A tyrosine near the end of a helix stood out on our target, the D-aminoacyl-tRNA deacylase of Nautilia profundicola. The site also took in a lysine-rich helix and a loop bearing an arginine. Every structure and binding effect here was computed, and none was measured.

The target sequence: MKAVLQRVKHSSVSVEGKLINEINEGLNVLIGFEKDDNDEKLKKMAKKIVSLRIFGERFEKSVADIKGEILLIPNFTIPAITKKGTRPNFQNSMQPSTAKEFYDKMVKELNNYIPTKAGVFGAEMQVEITNNGPVTIILEV

The starting antibody Fv: VH: QITLKESGPTLVKPTQTLTLTCTFSGFSLTNYGVGISWIRQPPGKALEWLASIYPSGSTDYNPSLKSRLTVTKDTSKNQVVLTMTNMDPVDTATYYCARTFIFYFDYWGQGTLVTVSS VL: DIQMTQSPSSLSTSVGDRVTITCRASQDVEGFLAWYQQKPGKAPKLLIYDGSRLESGVASRFSGSGSGTDFTFTISSLQPEDVATYFCQQSADFPWTFGQGTKLEIK

Predicted starting complex, target first:
Amino acid sequence: MKAVLQRVKHSSVSVEGKLINEINEGLNVLIGFEKDDNDEKLKKMAKKIVSLRIFGERFEKSVADIKGEILLIPNFTIPAITKKGTRPNFQNSMQPSTAKEFYDKMVKELNNYIPTKAGVFGAEMQVEITNNGPVTIILEV
Amino acid sequence: QITLKESGPTLVKPTQTLTLTCTFSGFSLTNYGVGISWIRQPPGKALEWLASIYPSGSTDYNPSLKSRLTVTKDTSKNQVVLTMTNMDPVDTATYYCARTFIFYFDYWGQGTLVTVSS
Amino acid sequence: DIQMTQSPSSLSTSVGDRVTITCRASQDVEGFLAWYQQKPGKAPKLLIYDGSRLESGVASRFSGSGSGTDFTFTISSLQPEDVATYFCQQSADFPWTFGQGTKLEIK
């Protein structure tokens, strides 16, 4: 399971020009699910996202410490294999129906800890990200 | 002025079901990152985490005990209920409820000793 | 399950002394570690979380350090009210587990 975290002052997601969700200060999280993902890995990833200290001048605070928000965006291309050739390989990506279930579980799991808003699984989304820093972290479990 | 208090029977016979209630005040089980956990401590032994419940109603259970544990909440009453089936003398312990903040237990009830014997 | 092993199991020392207690995890717990104080007949009290963060209202003589598998809890100058058992707890993976405890006494 792979996630790309960006520290933001604001982030939003729209579908066909209609605003779906937005957050203020917090994390924009692009999440990609892999074939071997399971509920244990899902809980580990949620814990890492919530606990990662990338806020404050010395990276001493997590998104929980600042009482921030999360915008969780499903992104099946994140697990892509790119080491060979110039065409991405998606053989390690989770099947769409199962990935939707994992996405819904991740939204619920994160909402145990941090206000978490969702994108639209399977839609073409416009994601606006005002990266604050920039600060971008890739997490894997 | 955050407080938690455990209530329920102090003596249970083997095979019976234990039901404990945690009543809390000074916070709401609607706050993000705030949950209620059940932890027990057998006499003279280490603490053992049993279960946690969150504002969404999501639960986490100790895998070794999961088949015997159920945790439910009544948000309007500020109560969380632990049910543990098929009690055995090895389950004799002090049972605590605690406020869980993210991953740690920042406020604890006084605990209630539950003895399992015939 | 991640096993937490504390050392020493007990110690006896003098008021004003520096006390050091260690906690070793059987697997990498990163920084997901807390320290609790438990006085006889009382519930545990959270002292340190996230390996090194001092809980609000806790005296500054208490500190924690370490990451990964090896963690240290320190009392810089032992006070009479610090007589207790001290426990570590990991929250990196389920089930969350506690160390067996270290009993601290004053000579």

Numbering ran sequentially along each chain, with no antibody scheme. At the start, that target tyrosine, Tyr113, lay against heavy-chain Tyr32, Ile102 and Phe103, while the light chain faced target Lys47, Lys48 and Arg53.

## Round 1

We began with heavy-chain I102Y and F103D, which underperformed the starting design in silico. In CDR-H3, Ile102 had rested on target Tyr113, and Phe103 on target Lys47 and Tyr113. The mutant could not be placed reliably, so its contacts were unknown. Trading a ring for a charge may have spoiled the packing, but neither mutation was tested alone.

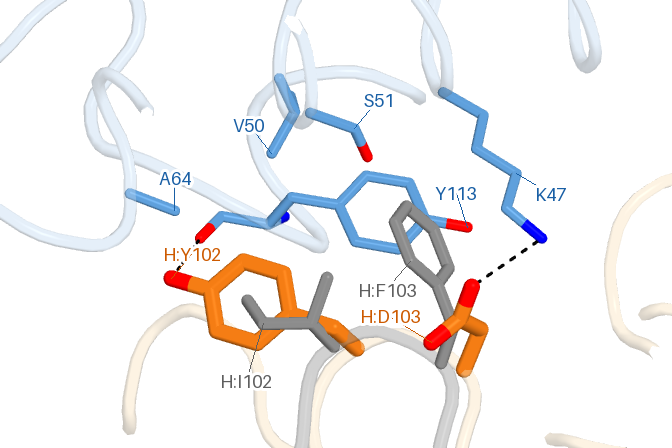
Heavy-chain I102Y and F103D by target Lys47 and Tyr113, with old side chains gray, new ones orange and target residues blue. Here and below, any dashes link polar atoms that lie close in one sampled model; the text follows the consensus of the predictions, so the two can differ.

## Round 2

With heavy-chain Y32S, the modelled interface improved, giving a new running best. The CDR-H1 tyrosine had lain across target Asn111, Tyr113, Ile114 and Pro115. Serine kept the last two contacts and hydrogen-bonded to the backbone of target Asn111, which may have more than repaid the lost ring.

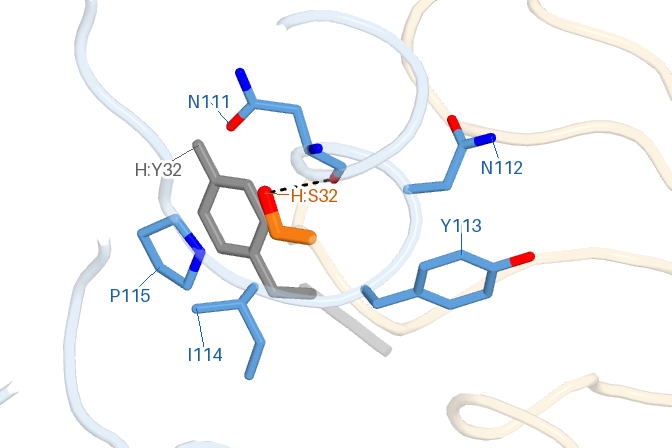
Heavy-chain Y32S beside target Asn111, Ile114 and Pro115.

## Round 3

Light-chain D50E and R53Y left the prediction about level and were not kept. In CDR-L2, Asp50 had sat near the like-charged target Asp65, whereas the longer glutamate formed a salt bridge with target Arg53. Light-chain Tyr53 replaced a repulsion from that arginine with packing and a hydrogen bond, but surrendered bonds to target Glu60 and Asp65. Gains and losses apparently cancelled.

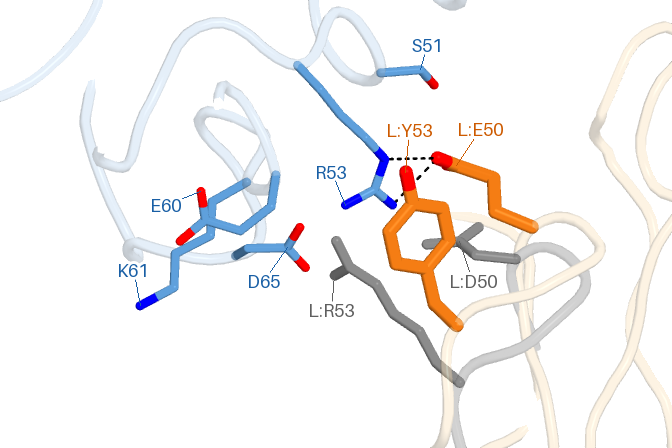
Light-chain D50E and R53Y near target Arg53, Glu60 and Asp65.

## Round 4

Heavy-chain S32Y, G35A and P55R outperformed the running best in silico by a wide margin, and all were carried forward. Tyr32 recovered its original contacts, while position 35 made no lasting contact either way. In CDR-H2, where proline had not engaged the target, Arg55 hydrogen-bonded to the backbone of target Asn111 and leaned on Asn112. Nearby, heavy-chain Ser56 gained contacts with target Lys108 and Asn112. The arginine's reach was a plausible explanation, though no variant isolated it.

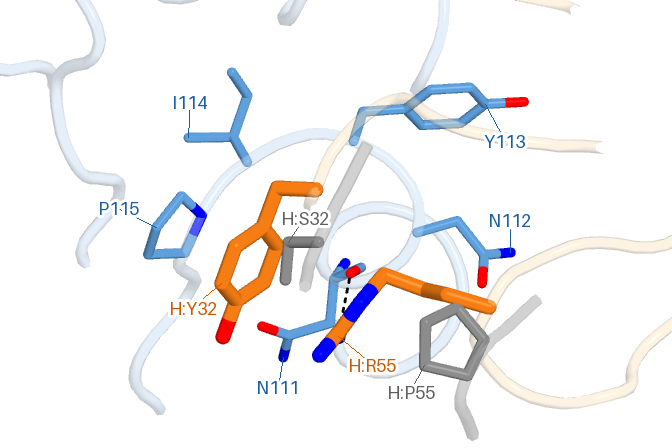
Heavy-chain S32Y and P55R by target Asn111, Asn112 and Tyr113.

## Round 5

Next came light-chain F32Y and S52F, which made little computed difference and were dropped. Tyr32 lay on target Lys47 and Ser51, as phenylalanine had, and added a hydrogen bond to that serine. Position 52, previously out of contact, only grazed target Arg53. Heavy-chain Ile102 and Phe103 lost touch with target Val50, perhaps offsetting the new bond.

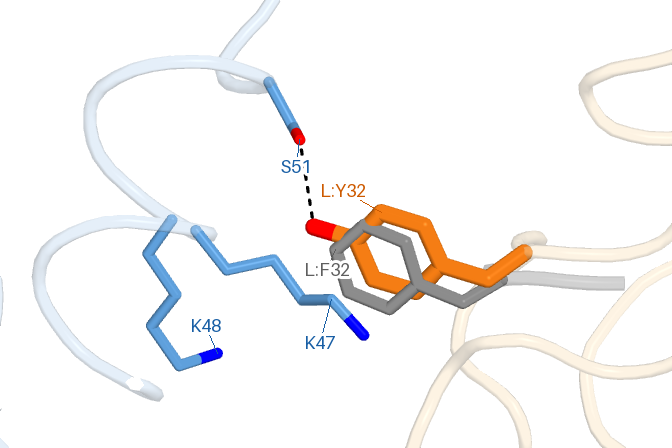
Light-chain F32Y beside target Lys47, Lys48 and Ser51.

## Round 6

Under heavy-chain Y32V and Y54N with light-chain E30Q, the modelled interface deteriorated sharply. Heavy-chain Tyr32 had covered the patch around target Tyr113, heavy-chain Tyr54 had met target Asn112, and light-chain Glu30 had paired with target Lys48. No dependable pose emerged for the mutant. Removing two rings and a charge probably cost too much, although the blame could not be divided.

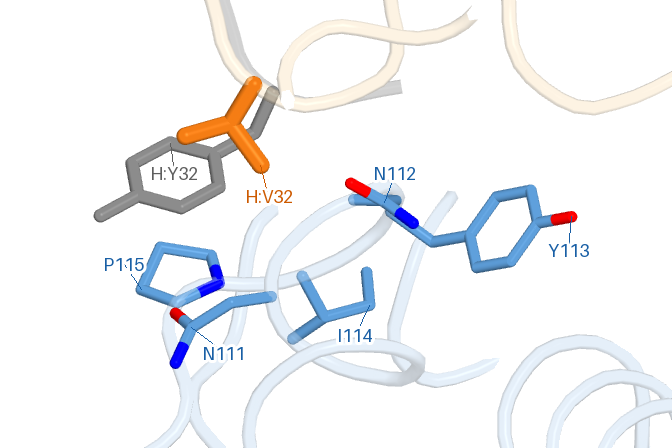
Heavy-chain Y32V near target Asn111, Tyr113 and Pro115.

## Round 7

Heavy-chain F101Y and light-chain A92D slightly outperformed the running best in silico and were adopted. In CDR-L3, alanine had only brushed target Lys47. Aspartate made a backbone hydrogen bond with it and a salt bridge with target Lys44, a natural match for this basic helix. Heavy-chain position 101 went from no stable contact to a faint one with target Ala64, so the aspartate seemed the likelier contributor, without proof.

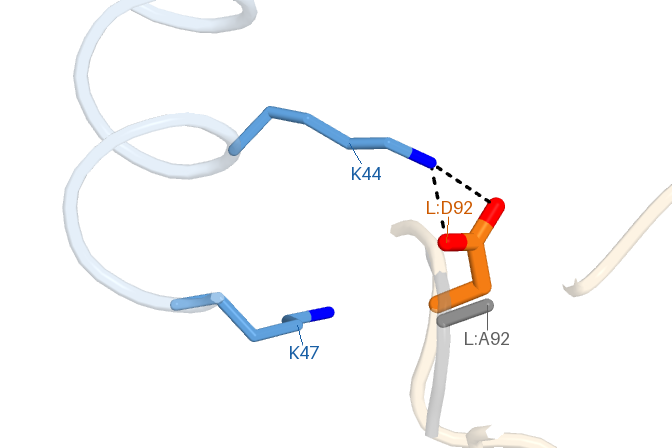
Light-chain A92D with target Lys44 and Lys47.

## Round 8

Heavy-chain A35G and I102L, plus light-chain S91A, produced a computed tie, so the running best stood. Leu102 held target Tyr113 but lacked isoleucine's contact with target Val50, and position 35 still made no steady contact. Light-chain Ala91 preserved serine's backbone hydrogen bond to target Lys47, suggesting that the hydroxyl was dispensable.

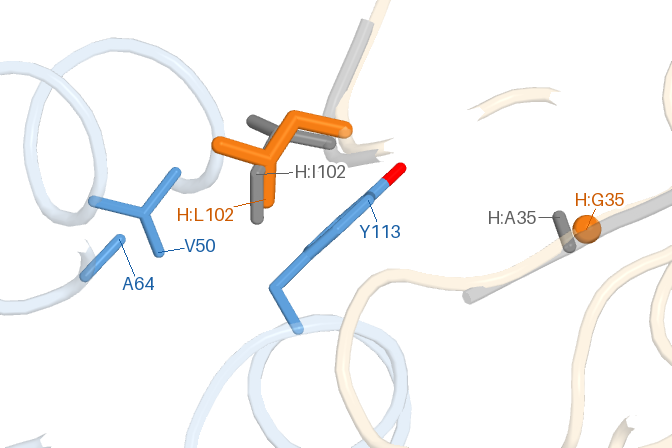
Heavy-chain I102L and A35G with target Val50, Ala64 and Tyr113.

## Round 9

On its own, light-chain F32Y left the modelled interface about as good as before and was set aside. The ring stayed on target Lys47 but left Ser51, and light-chain Asp92 lost its salt bridge to target Lys44. The added hydroxyl evidently offered no net benefit.

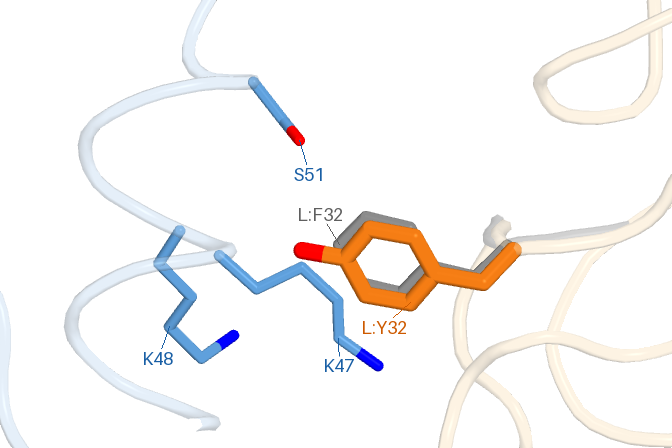
Light-chain F32Y near target Lys47 and Ser51.

## Round 10

Light-chain G31D and F94Y roughly matched the running best in silico and were not retained. Where glycine had made no lasting contact, Asp31 formed a salt bridge with target Arg53. Either ring at position 94 merely skimmed target Lys43. The contacts did not explain why the new charge pair brought no gain.

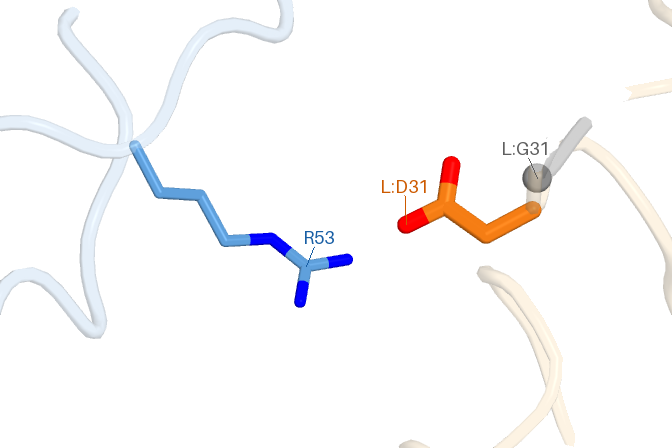
Light-chain G31D beside target Arg53.

## Round 11

Heavy-chain D60Y with light-chain F32E and F94W underperformed in silico. Heavy-chain position 60 exchanged its salt bridge to target Lys43 for packing there and a hydrogen bond to target Glu109. Light-chain Glu32 paired with target Lys47 but gave up the ring's packing, while light-chain position 94 shifted its glancing contact from target Lys43 to Tyr113. Light-chain Glu30 also lost its bridges to target Lys44 and Lys48. The new contacts presumably failed to cover these losses.

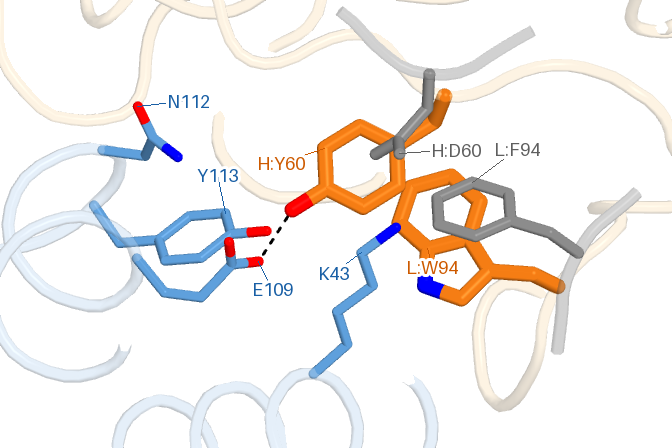
Heavy-chain D60Y and light-chain F94W near target Lys43, Glu109 and Tyr113.

## Round 12

The prediction held steady with light-chain F32Y, E55Q and F94Y, and none went forward. Position 32 still lay on target Lys47 and Ser51, position 55 remained unengaged, and position 94 still grazed target Lys43. Light-chain Glu30 and Asp92 both lost salt bridges to target Lys44, hinting that this lysine was not essential.

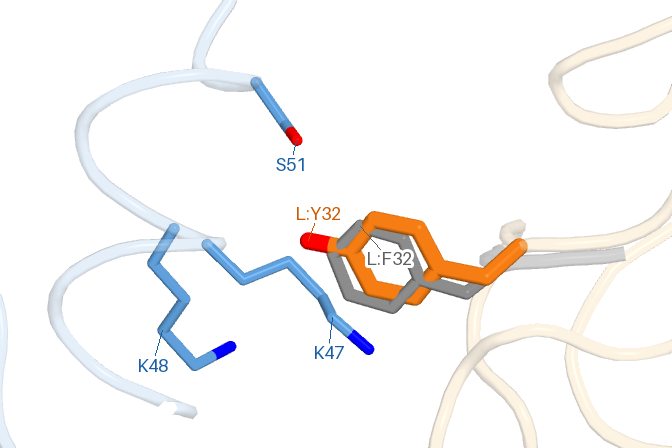
Light-chain F32Y with target Lys47, Lys48 and Ser51.

## Round 13

Heavy-chain I102N came out about even in silico, leaving the running best in place. Isoleucine had nestled against target Val50 and Tyr113, whereas the polar asparagine made only marginal contact with them and with target Ala64. Heavy-chain Gly33 also lost its backbone bond to target Tyr113. Hydrophobic packing at position 102 therefore appeared to matter little.

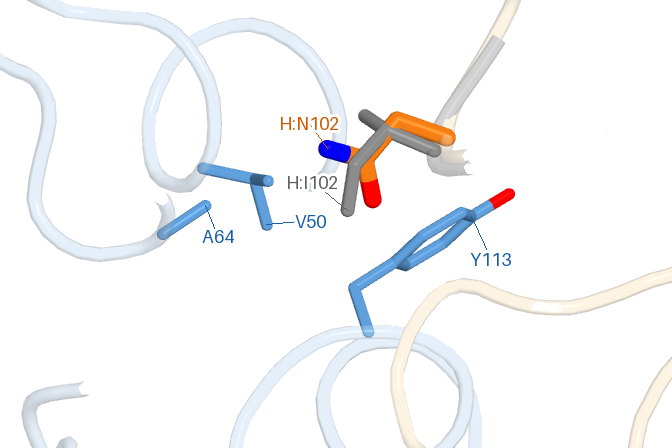
Heavy-chain I102N among target Val50, Ala64 and Tyr113.

## Round 14

With heavy-chain Y32F and S56H and light-chain D50W, the modelled interface deteriorated greatly. Heavy-chain Phe32 kept the tyrosine's contacts. Heavy-chain Ser56 had touched target Lys108 and hydrogen-bonded to Asn112, but histidine simply rested on target Asn111. Light-chain Trp50 replaced a salt bridge to target Arg53 with packing against that residue and target Ser51. Swapping polar bonds for bulk was the likely cost, though the mutations were not separated.

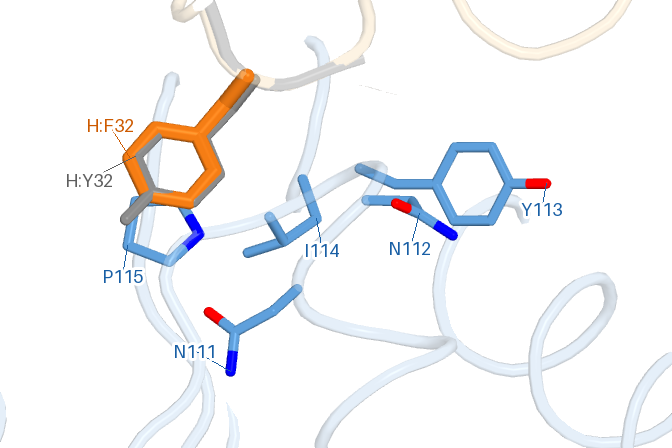
Heavy-chain Y32F beside target Asn111, Tyr113, Ile114 and Pro115.

## The design and its lessons

The overall best came from round 7 and far outperformed the start in silico, with a confidently predicted interface. It carried heavy-chain G35A, P55R and F101Y and light-chain A92D.

Its sequence: VH: QITLKESGPTLVKPTQTLTLTCTFSGFSLTNYGVAISWIRQPPGKALEWLASIYRSGSTDYNPSLKSRLTVTKDTSKNQVVLTMTNMDPVDTATYYCARTYIFYFDYWGQGTLVTVSS VL: DIQMTQSPSSLSTSVGDRVTITCRASQDVEGFLAWYQQKPGKAPKLLIYDGSRLESGVASRFSGSGSGTDFTFTISSLQPEDVATYFCQQSDDFPWTFGQGTKLEIK

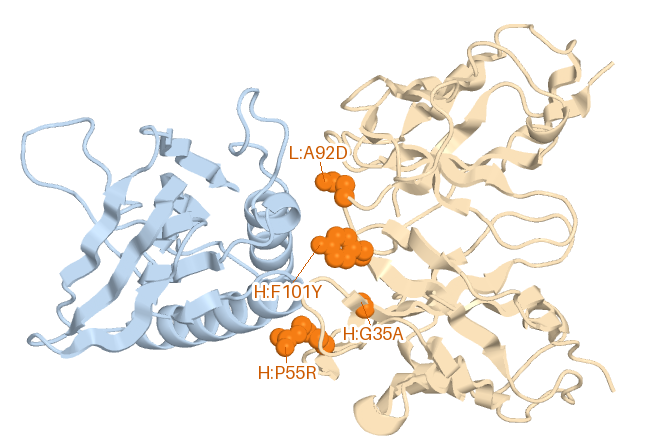
The whole final complex, with the target pale blue, the binder pale orange and side chains that differ from the start as orange spheres.

So what did this target want? Around target Asn111 to Pro115, the predictions favored packing combined with hydrogen bonds. On the heavy chain, that meant the Gly33 backbone, rings at 54 and 103, a long donor at 55 and a small polar residue at 56. Heavy-chain position 32 worked as tyrosine or, in the starting background, as serine, and heavy-chain position 102 tolerated leucine or asparagine.

Opposite the target's lysines and Arg53, the predictions favored acids at heavy-chain 60 and light-chain 30, 50 and 92, with an aromatic ring at light-chain 32 against target Lys47. Extra hydroxyls or a further salt bridge on the light chain brought no clear gain. What they disfavored, always in combined mutations, was stripping rings from heavy-chain 54 or 103 or light-chain 32, and putting bulky aromatics in place of the short polar side chains at heavy-chain 56 and 60 or light-chain 50.